# A helical minibinder at an arginine-rich site

An arginine in a surface loop is the landmark of this site, offering a positive charge, a long side chain to lean against and a backbone open to hydrogen bonds. It belongs to the target, a carboxypeptidase-like regulatory domain-containing protein from Nocardiopsaceae, whose sequence here may be a single domain.

Target sequence: MTAITGTVYDSSGQPVEGVNIQWSSNEDPPVSSHERGSRTIDDGSYRLVLHRGSWDVHGTKDGTGTEVETVVLGADDAVVDLHFP

The starting binder, a 78-residue design with three helices: MSVEDIFWYYYDKYKGMPSARRIFKRIYFKYADLMEEGEREARKALIEFLEELLEEAKNNGNKEEQKVLEEFIRRLRA

Modelled complex:
Amino acid sequence: MTAITGTVYDSSGQPVEGVNIQWSSNEDPPVSSHERGSRTIDDGSYRLVLHRGSWDVHGTKDGTGTEVETVVLGADDAVVDLHFP
Amino acid sequence: MSVEDIFWYYYDKYKGMPSARRIFKRIYFKYADLMEEGEREARKALIEFLEELLEEAKNNGNKEEQKVLEEFIRRLRA
Repeated sequence: MTAITGTVYDSSGQPVEGVNIQWSSNEDPPVSSHERGSRTIDDGSYRLVLHRGSWDVHGTKDGTGTEVETVVLGADDAVVDLHFP
Repeated sequence: MSVEDIFWYYYDKYKGMPSARRIFKRIYFKYADLMEEGEREARKALIEFLEELLEEAKNNGNKEEQKVLEEFIRRLRA
């Protein structure tokens, strides 16, 4: 189990609270995951703990989404920042 | 109510109170670390962590944190 942490930023570079974090395995066969929600807190940060493997991650809020970031989780925690266009 | 539902309920309830918000990042990180646990185990582990934070709040004399933590623990035990 390894964590993805990061901050979600708006188009002006400011941290955004309340962003729902979305993730999916991009492996074949897919790596399983929990279904508990993660969303950014008041400093714009999030934490998401997943099995090792390759994951696509993005955030959504108010009908808009960040670009999708691909991360390979190994033994060490990863930092993945997300940006609204 | 699940651990997820209870955590976000209390986060949303108290996010406008600065003293309580300081502890919620720590609680959020603990909640995230429990995401793969079963509901019963996650609830037990979260209660144990909140009890540690409650002892810290008592030792520091932080009455607002004590109140929030006691309410949160009570709901998780219900």

That arginine is target Arg36. Nearby target strands carry Arg39, Ile41 and Arg47, and loops supply the acidic Glu17, Asp42 and Asp43. All structures here are computed, so every effect on binding is a prediction rather than a measurement. Each mutant is compared with the parent sequence, the best design so far, and swaps always refer to the binder.

## Helix 1 and the surface around target Ile41

Y11D is predicted to bind far worse. Binder Tyr11 rests against target Ile41 and hydrogen-bonds to target Glu17 and the backbone of Asp42. With aspartate in its place, the binder has no reliable modeled position. A short, negative side chain probably covers the isoleucine poorly and is repelled by the acids beside it.

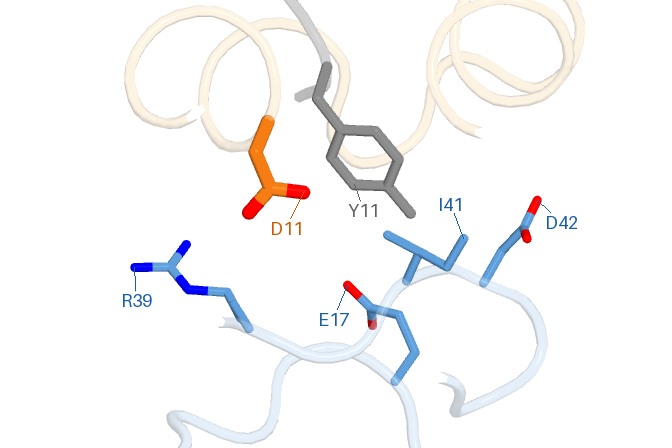
The Y11D swap near target Glu17, Ile41 and Asp42, with the old side chain in gray, the new one in orange and target residues in blue. Dashes in these pictures mark polar contacts in a single prediction; some don't hold up in repeat predictions, and the text doesn't count them.

W8Y is expected to be a stronger binder. The tryptophan in helix 1 lies across target Ser38, Arg39 and Ile41. Tyrosine touches only Arg39 but adds a hydrogen bond to its backbone, while binder Tyr28 gains contact with target Arg47. The new bond plausibly makes up for the smaller ring. W8Y joins the parent sequence.

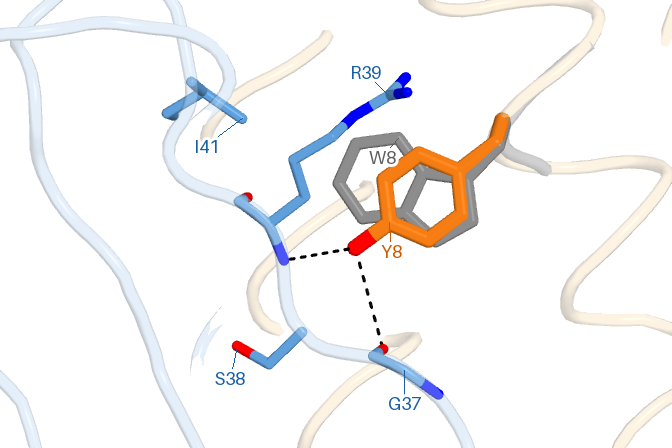
W8Y beside target Ser38, Arg39 and Ile41.

Y11Q/Y31M leaves predicted affinity about the same. Binder Gln11 gives up the bond to target Glu17 but keeps the Ile41 contact and the bond to the Asp42 backbone, suggesting that a long, neutral, polar side chain can do much of tyrosine's job. In helix 2, Met31 loses tyrosine's hold on target Arg36 and Gly37. Elsewhere, binder Glu4 gains a salt bridge to target Arg36 as binder Asp12 loses its own to Arg39. Gains and losses may cancel, and neither swap is kept.

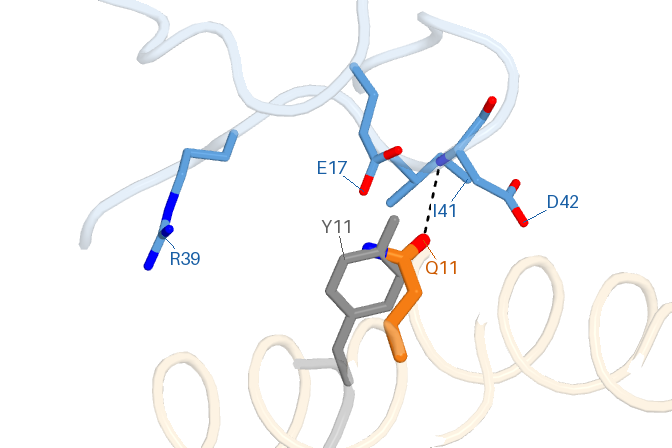
Y11Q with target Glu17, Arg39, Ile41 and Asp42.

## The two flanks of the interface

M1Q/Y8W/K25H/E36P is predicted to stabilize the complex. Binder position 1 makes no lasting target contact before or after. Trp8 returns, trading the backbone bond for renewed contact with target Ile41. In helix 2, His25 still touches Ile41 but replaces lysine's salt bridge to target Asp43 with a hydrogen bond to Asp42.

In the loop after helix 2, Pro36 stays against target Met1 and His34, exchanges His51 for Val49 and loses glutamate's bond to the His34 backbone. Proline may stiffen this loop, but no single swap can be credited. All four enter the parent sequence.

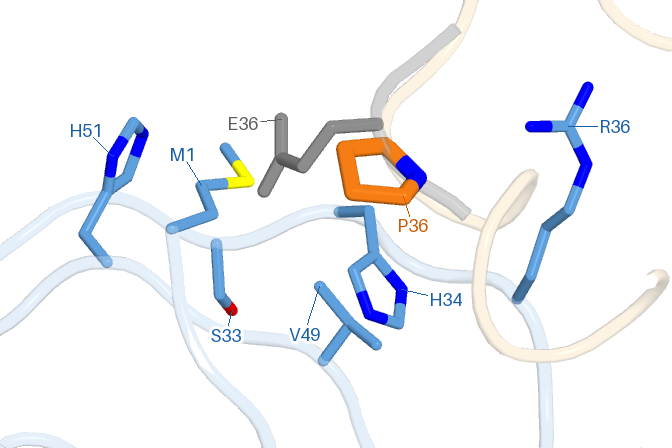
E36P among target Met1, His34, Val49 and His51.

For E4D, predicted affinity is lower. Binder Glu4, early in helix 1, touches target Arg36 and hydrogen-bonds to the Gly37 backbone. The shorter aspartate forms a salt bridge with Arg36 but drops the Gly37 bond, and binder Tyr28 and Tyr31 lose their bonds to target Ser38 and Gly37. The shorter reach may unsettle neighboring contacts, so a new salt bridge need not be a net gain.

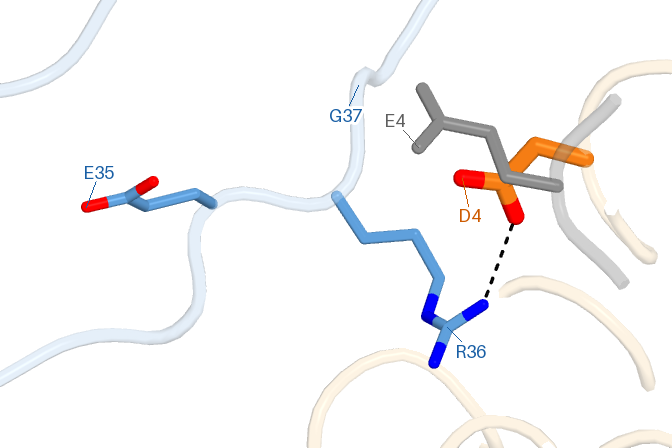
E4D next to target Glu35, Arg36 and Gly37.

Y11W/D33S/M35F/E39Y is expected to be a much weaker binder, and its placement on the target is uncertain. In the parent sequence, binder Asp33 and Glu39 pair with target Arg47 and Arg36, and both charges are now gone. Larger rings also replace binder Tyr11 and Met35, the latter fitted among target His34, Arg36, Ser38 and Leu48. Lost charge, added bulk or both could be responsible.

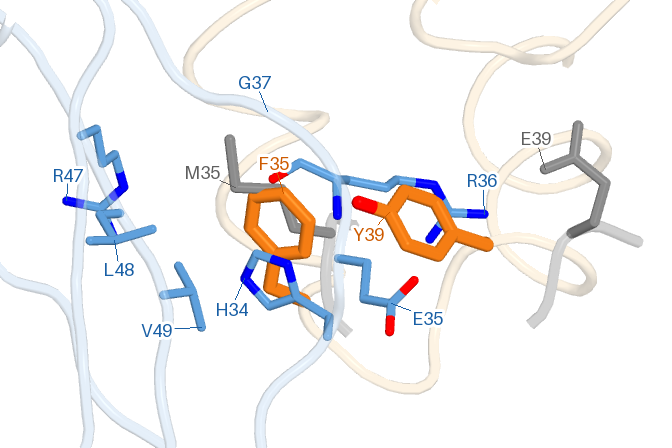
M35F and E39Y, laid onto the parent's pose, near target His34, Arg36, Arg47 and Leu48.

Y11V/A42D is predicted to destabilize the complex severely. No dependable binding arrangement emerges. Valine cannot make the side-chain hydrogen bonds of binder Tyr11, and its branched shape is less suited to a helix. The other swap puts a charge in helix 3, where binder Ala42 only grazes target Arg36. This mutant cannot separate the two effects.

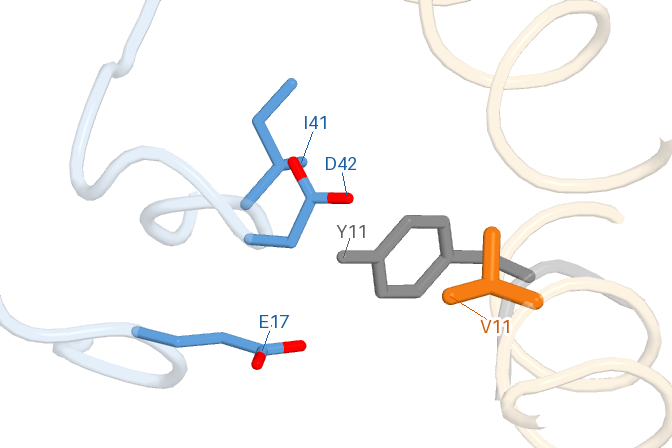
Y11V, laid onto the parent's pose, with target Glu17, Ile41 and Asp42.

## Helix 2 and the charged target strands

With E4L/R21E/Y28H/A32Q, predicted affinity is far lower, and the binder's position is unresolved. In the parent sequence, Tyr28 is central, hydrogen-bonding to target Ser38 and the backbones of Arg39 and Arg47 while lying against Ile41 and Tyr46. Histidine probably cannot span all that. Binder Glu21 turns a salt bridge with target Asp42 into a likely repulsion, Leu4 cannot bond to target Gly37, and Gln32 adds bulk where alanine meets target Arg47. Any of these could contribute.

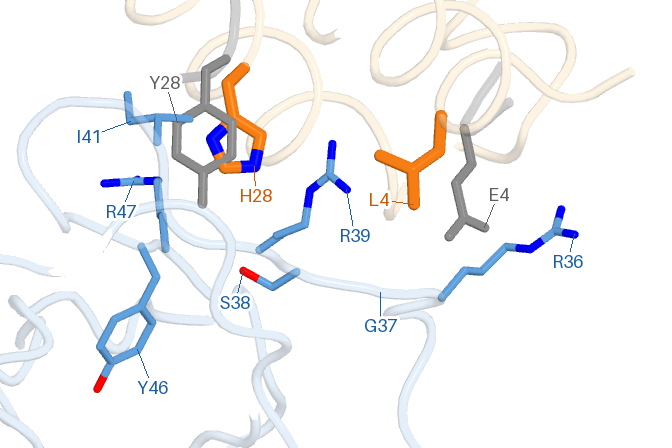
Y28H and E4L with target Arg36, Ser38, Arg39, Ile41, Tyr46 and Arg47.

D33K alone is predicted to bind much worse. Binder Asp33 forms a salt bridge with target Arg47, whereas the lysine mutant finds no credible docked position. The simplest inference is that reversing the charge turns attraction into repulsion.

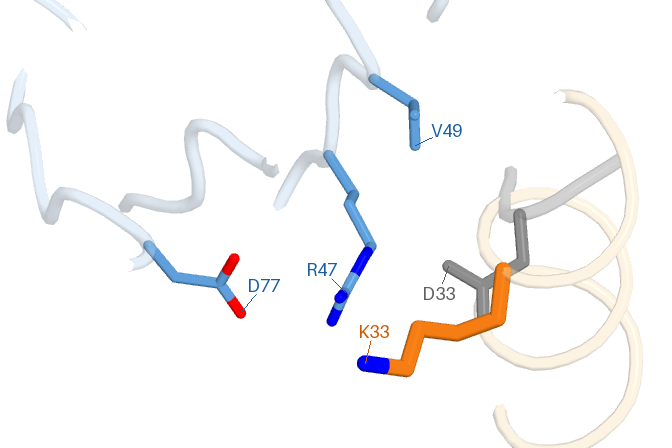
D33K near target Arg47, Val49 and Asp77.

D12E/F29G is expected to be a far weaker binder. Glu12 in helix 1 preserves aspartate's salt bridge to target Arg39, but Gly29 hardly reaches target Arg47, against which the phenylalanine rests. The binder shifts, and its His25 loses both the Ile41 contact and the Asp42 bond on the target. Glycine is the likelier culprit, since it removes a ring and tends to loosen helices, though neither swap is tested alone.

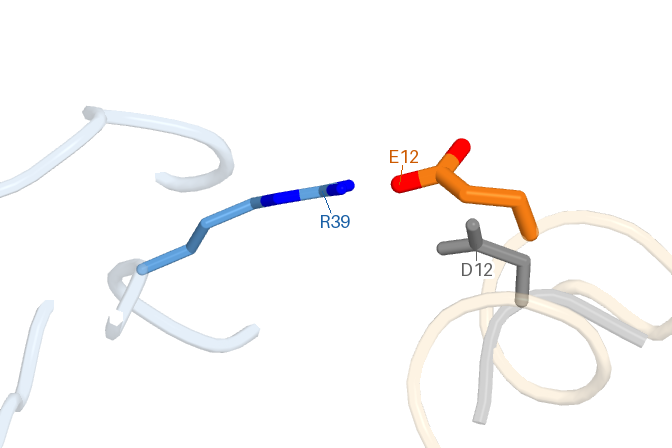
D12E facing target Arg39.

Y11M/Y28F is predicted to destabilize the complex greatly. The mutant cannot be placed with confidence. Both swaps keep a hydrophobic side chain for target Ile41 but remove a hydroxyl, the group that lets binder Tyr11 bond around target Glu17 and Asp42, and binder Tyr28 around Ser38 and Arg39. This suggests that hydrophobic contact is not enough at one or both positions.

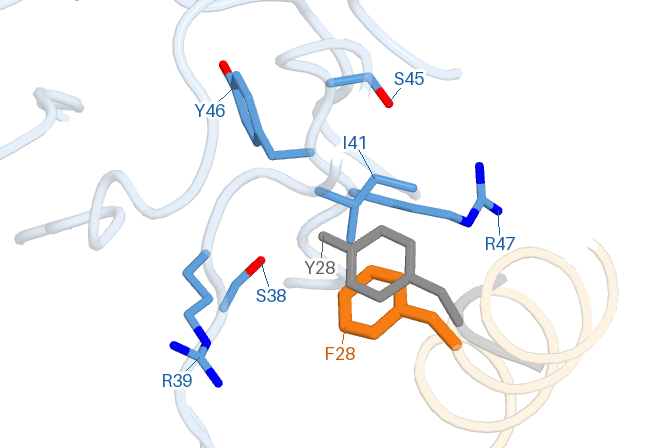
Y28F, laid onto the parent's pose, among target Ser38, Arg39, Ile41, Tyr46 and Arg47.

## The target's Arg36 loop and the adjoining strands

Predicted affinity is much lower for E39L. Binder Glu39 reaches from helix 3 to form a salt bridge with target Arg36, while leucine makes no lasting contact. Binder Glu4 and Tyr31 also lose their bonds to the target Gly37 backbone. The acid probably helps secure the arginine and its loop against the binder.

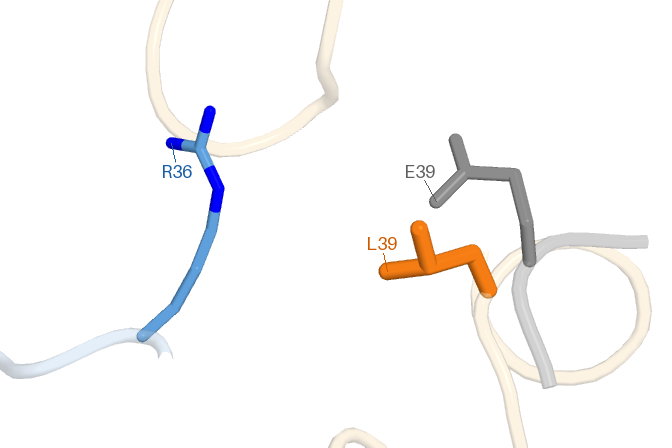
E39L beside target Arg36.

M35D is predicted to bind far worse. Binder Met35, at the end of helix 2, nestles among target His34, Arg36, Ser38 and Leu48, and its backbone bonds to Arg36. Aspartate keeps none of this. The binder shifts, separating its Glu4 from target Arg36 and its Lys15 from target Glu17. Despite the nearby positive charge, this spot appears to need methionine's flexible, nonpolar length.

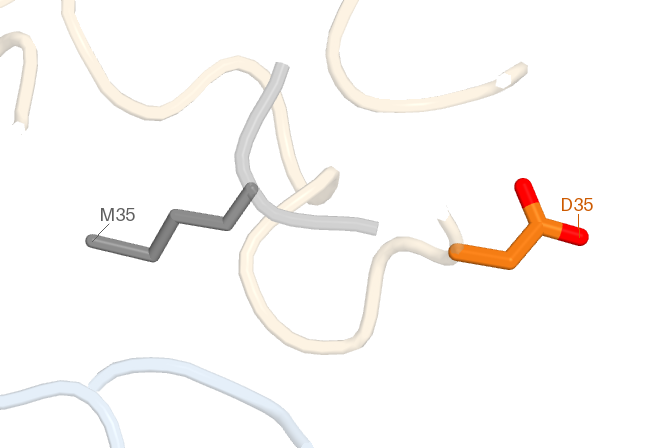
M35D, with the old binder laid onto the new pose and no target residue close enough to be drawn.

On its own, A42D is expected to be a much weaker binder. The binder's new aspartate forms a salt bridge with target Arg36, which alanine only brushes. However, binder Glu37 loses its backbone bond to that arginine, and binder Tyr28 and Tyr31 lose contacts with target Arg47 and Gly37. The extra acid may draw Arg36 out of a better arrangement or disturb helix 3. It could therefore account for the Y11V/A42D result without any help from valine.

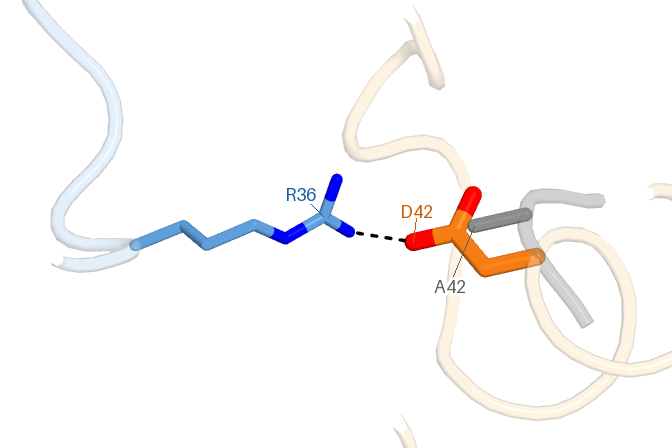
A42D facing target Arg36.

D12V is predicted to destabilize the complex markedly. Valine abandons the salt bridge between binder Asp12 and target Arg39, and binder Leu34 loses its backbone bond to target Arg36. Yet Y11Q/Y31M loses both with no net change, so the contacts do not fully explain the result. Valine's poor fit in a helix may add to the cost.

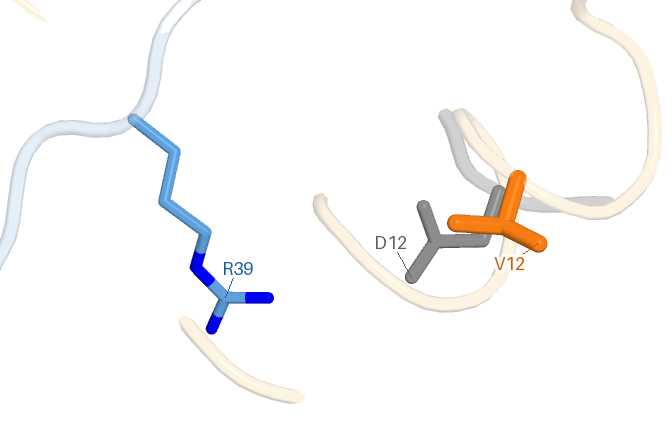
D12V next to target Arg39.

I23M/Y31L is predicted to bind better. Both swaps lie in helix 2, and neither new side chain holds a steady target contact. Binder Ile23 has none to lose, while replacing Tyr31 removes a bond to the target Gly37 backbone. Binder Glu4 trades its own Gly37 bond for a salt bridge with target Arg36, and binder Phe29 gains contact with target Ile41. These changes do not clearly explain the gain, which may partly reflect better packing within the binder. Both swaps pass into the parent sequence.

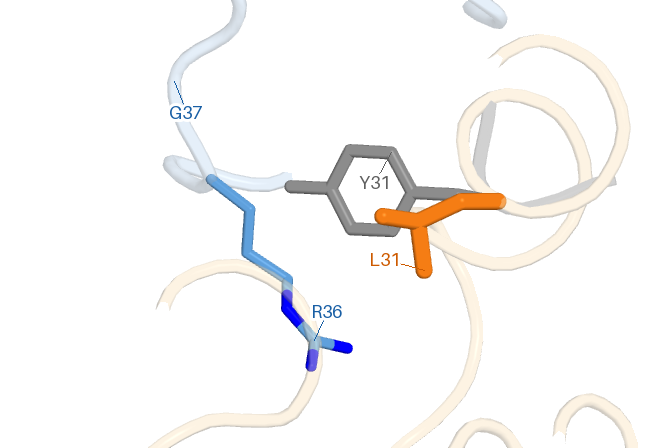
Y31L near target Arg36 and Gly37.

For A32Y/M35W, predicted affinity is far lower. Binder Tyr32 touches target Ser38 instead of Arg47. Trp35 still leans on target Arg36 but loses methionine's His34 contact and the backbone bond to Arg36, and binder Glu4 and Glu37 also let go of that arginine. Two large rings probably crowd the end of helix 2, though either might do so alone.

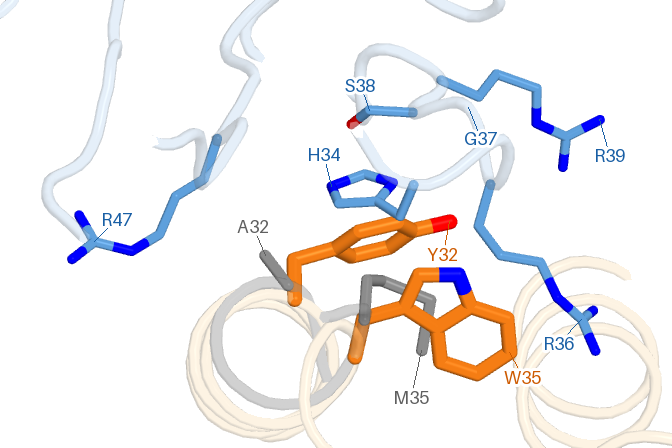
A32Y and M35W with target His34, Arg36, Ser38 and Arg47.

## The assembled interface

The best design overall is the I23M/Y31L mutant, which differs from the start by M1Q/I23M/K25H/Y31L/E36P. It is predicted to bind far better than the starting design, with a confidently modeled interface.

Final sequence: QSVEDIFWYYYDKYKGMPSARRMFHRIYFKLADLMPEGEREARKALIEFLEELLEEAKNNGNKEEQKVLEEFIRRLRA

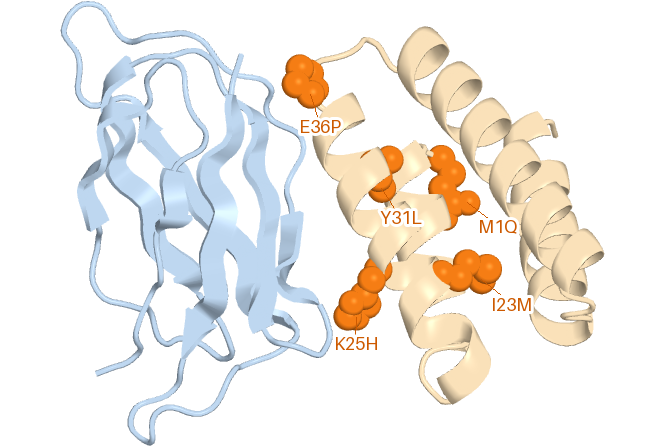
The whole final complex, with the target in pale blue, the binder in pale orange and side chains that differ from the start as orange spheres.

The predictions favor a binder that covers target Ile41 with aromatic side chains able to hydrogen-bond to the surrounding surface. Binder Tyr28 and Tyr11 play that role, supported by Trp8, His25 and Phe29. Tyrosine also suits position 8, and glutamine appears tolerable at 11. Toward the Arg36 loop, the models favor a small residue at binder position 32, flexible methionine at 35 and alanine over aspartate at 42. Leu31 and Pro36 fit the best design, although neither is tested alone.

Around this center, the predictions favor matched charges. Binder Glu4 and Glu39 meet target Arg36, Asp12 meets Arg39 and Asp33 meets Arg47, while binder Lys15 and Arg21 answer target Glu17 and Asp42. They argue against removing or reversing the acids at 12, 33 and 39, shortening Glu4, stripping both tyrosine hydroxyls at 11 and 28, or crowding the end of helix 2. They also disfavor aspartate at binder positions 11, 35 and 42, since even on this arginine-rich target an acid is predicted to help only where it fits.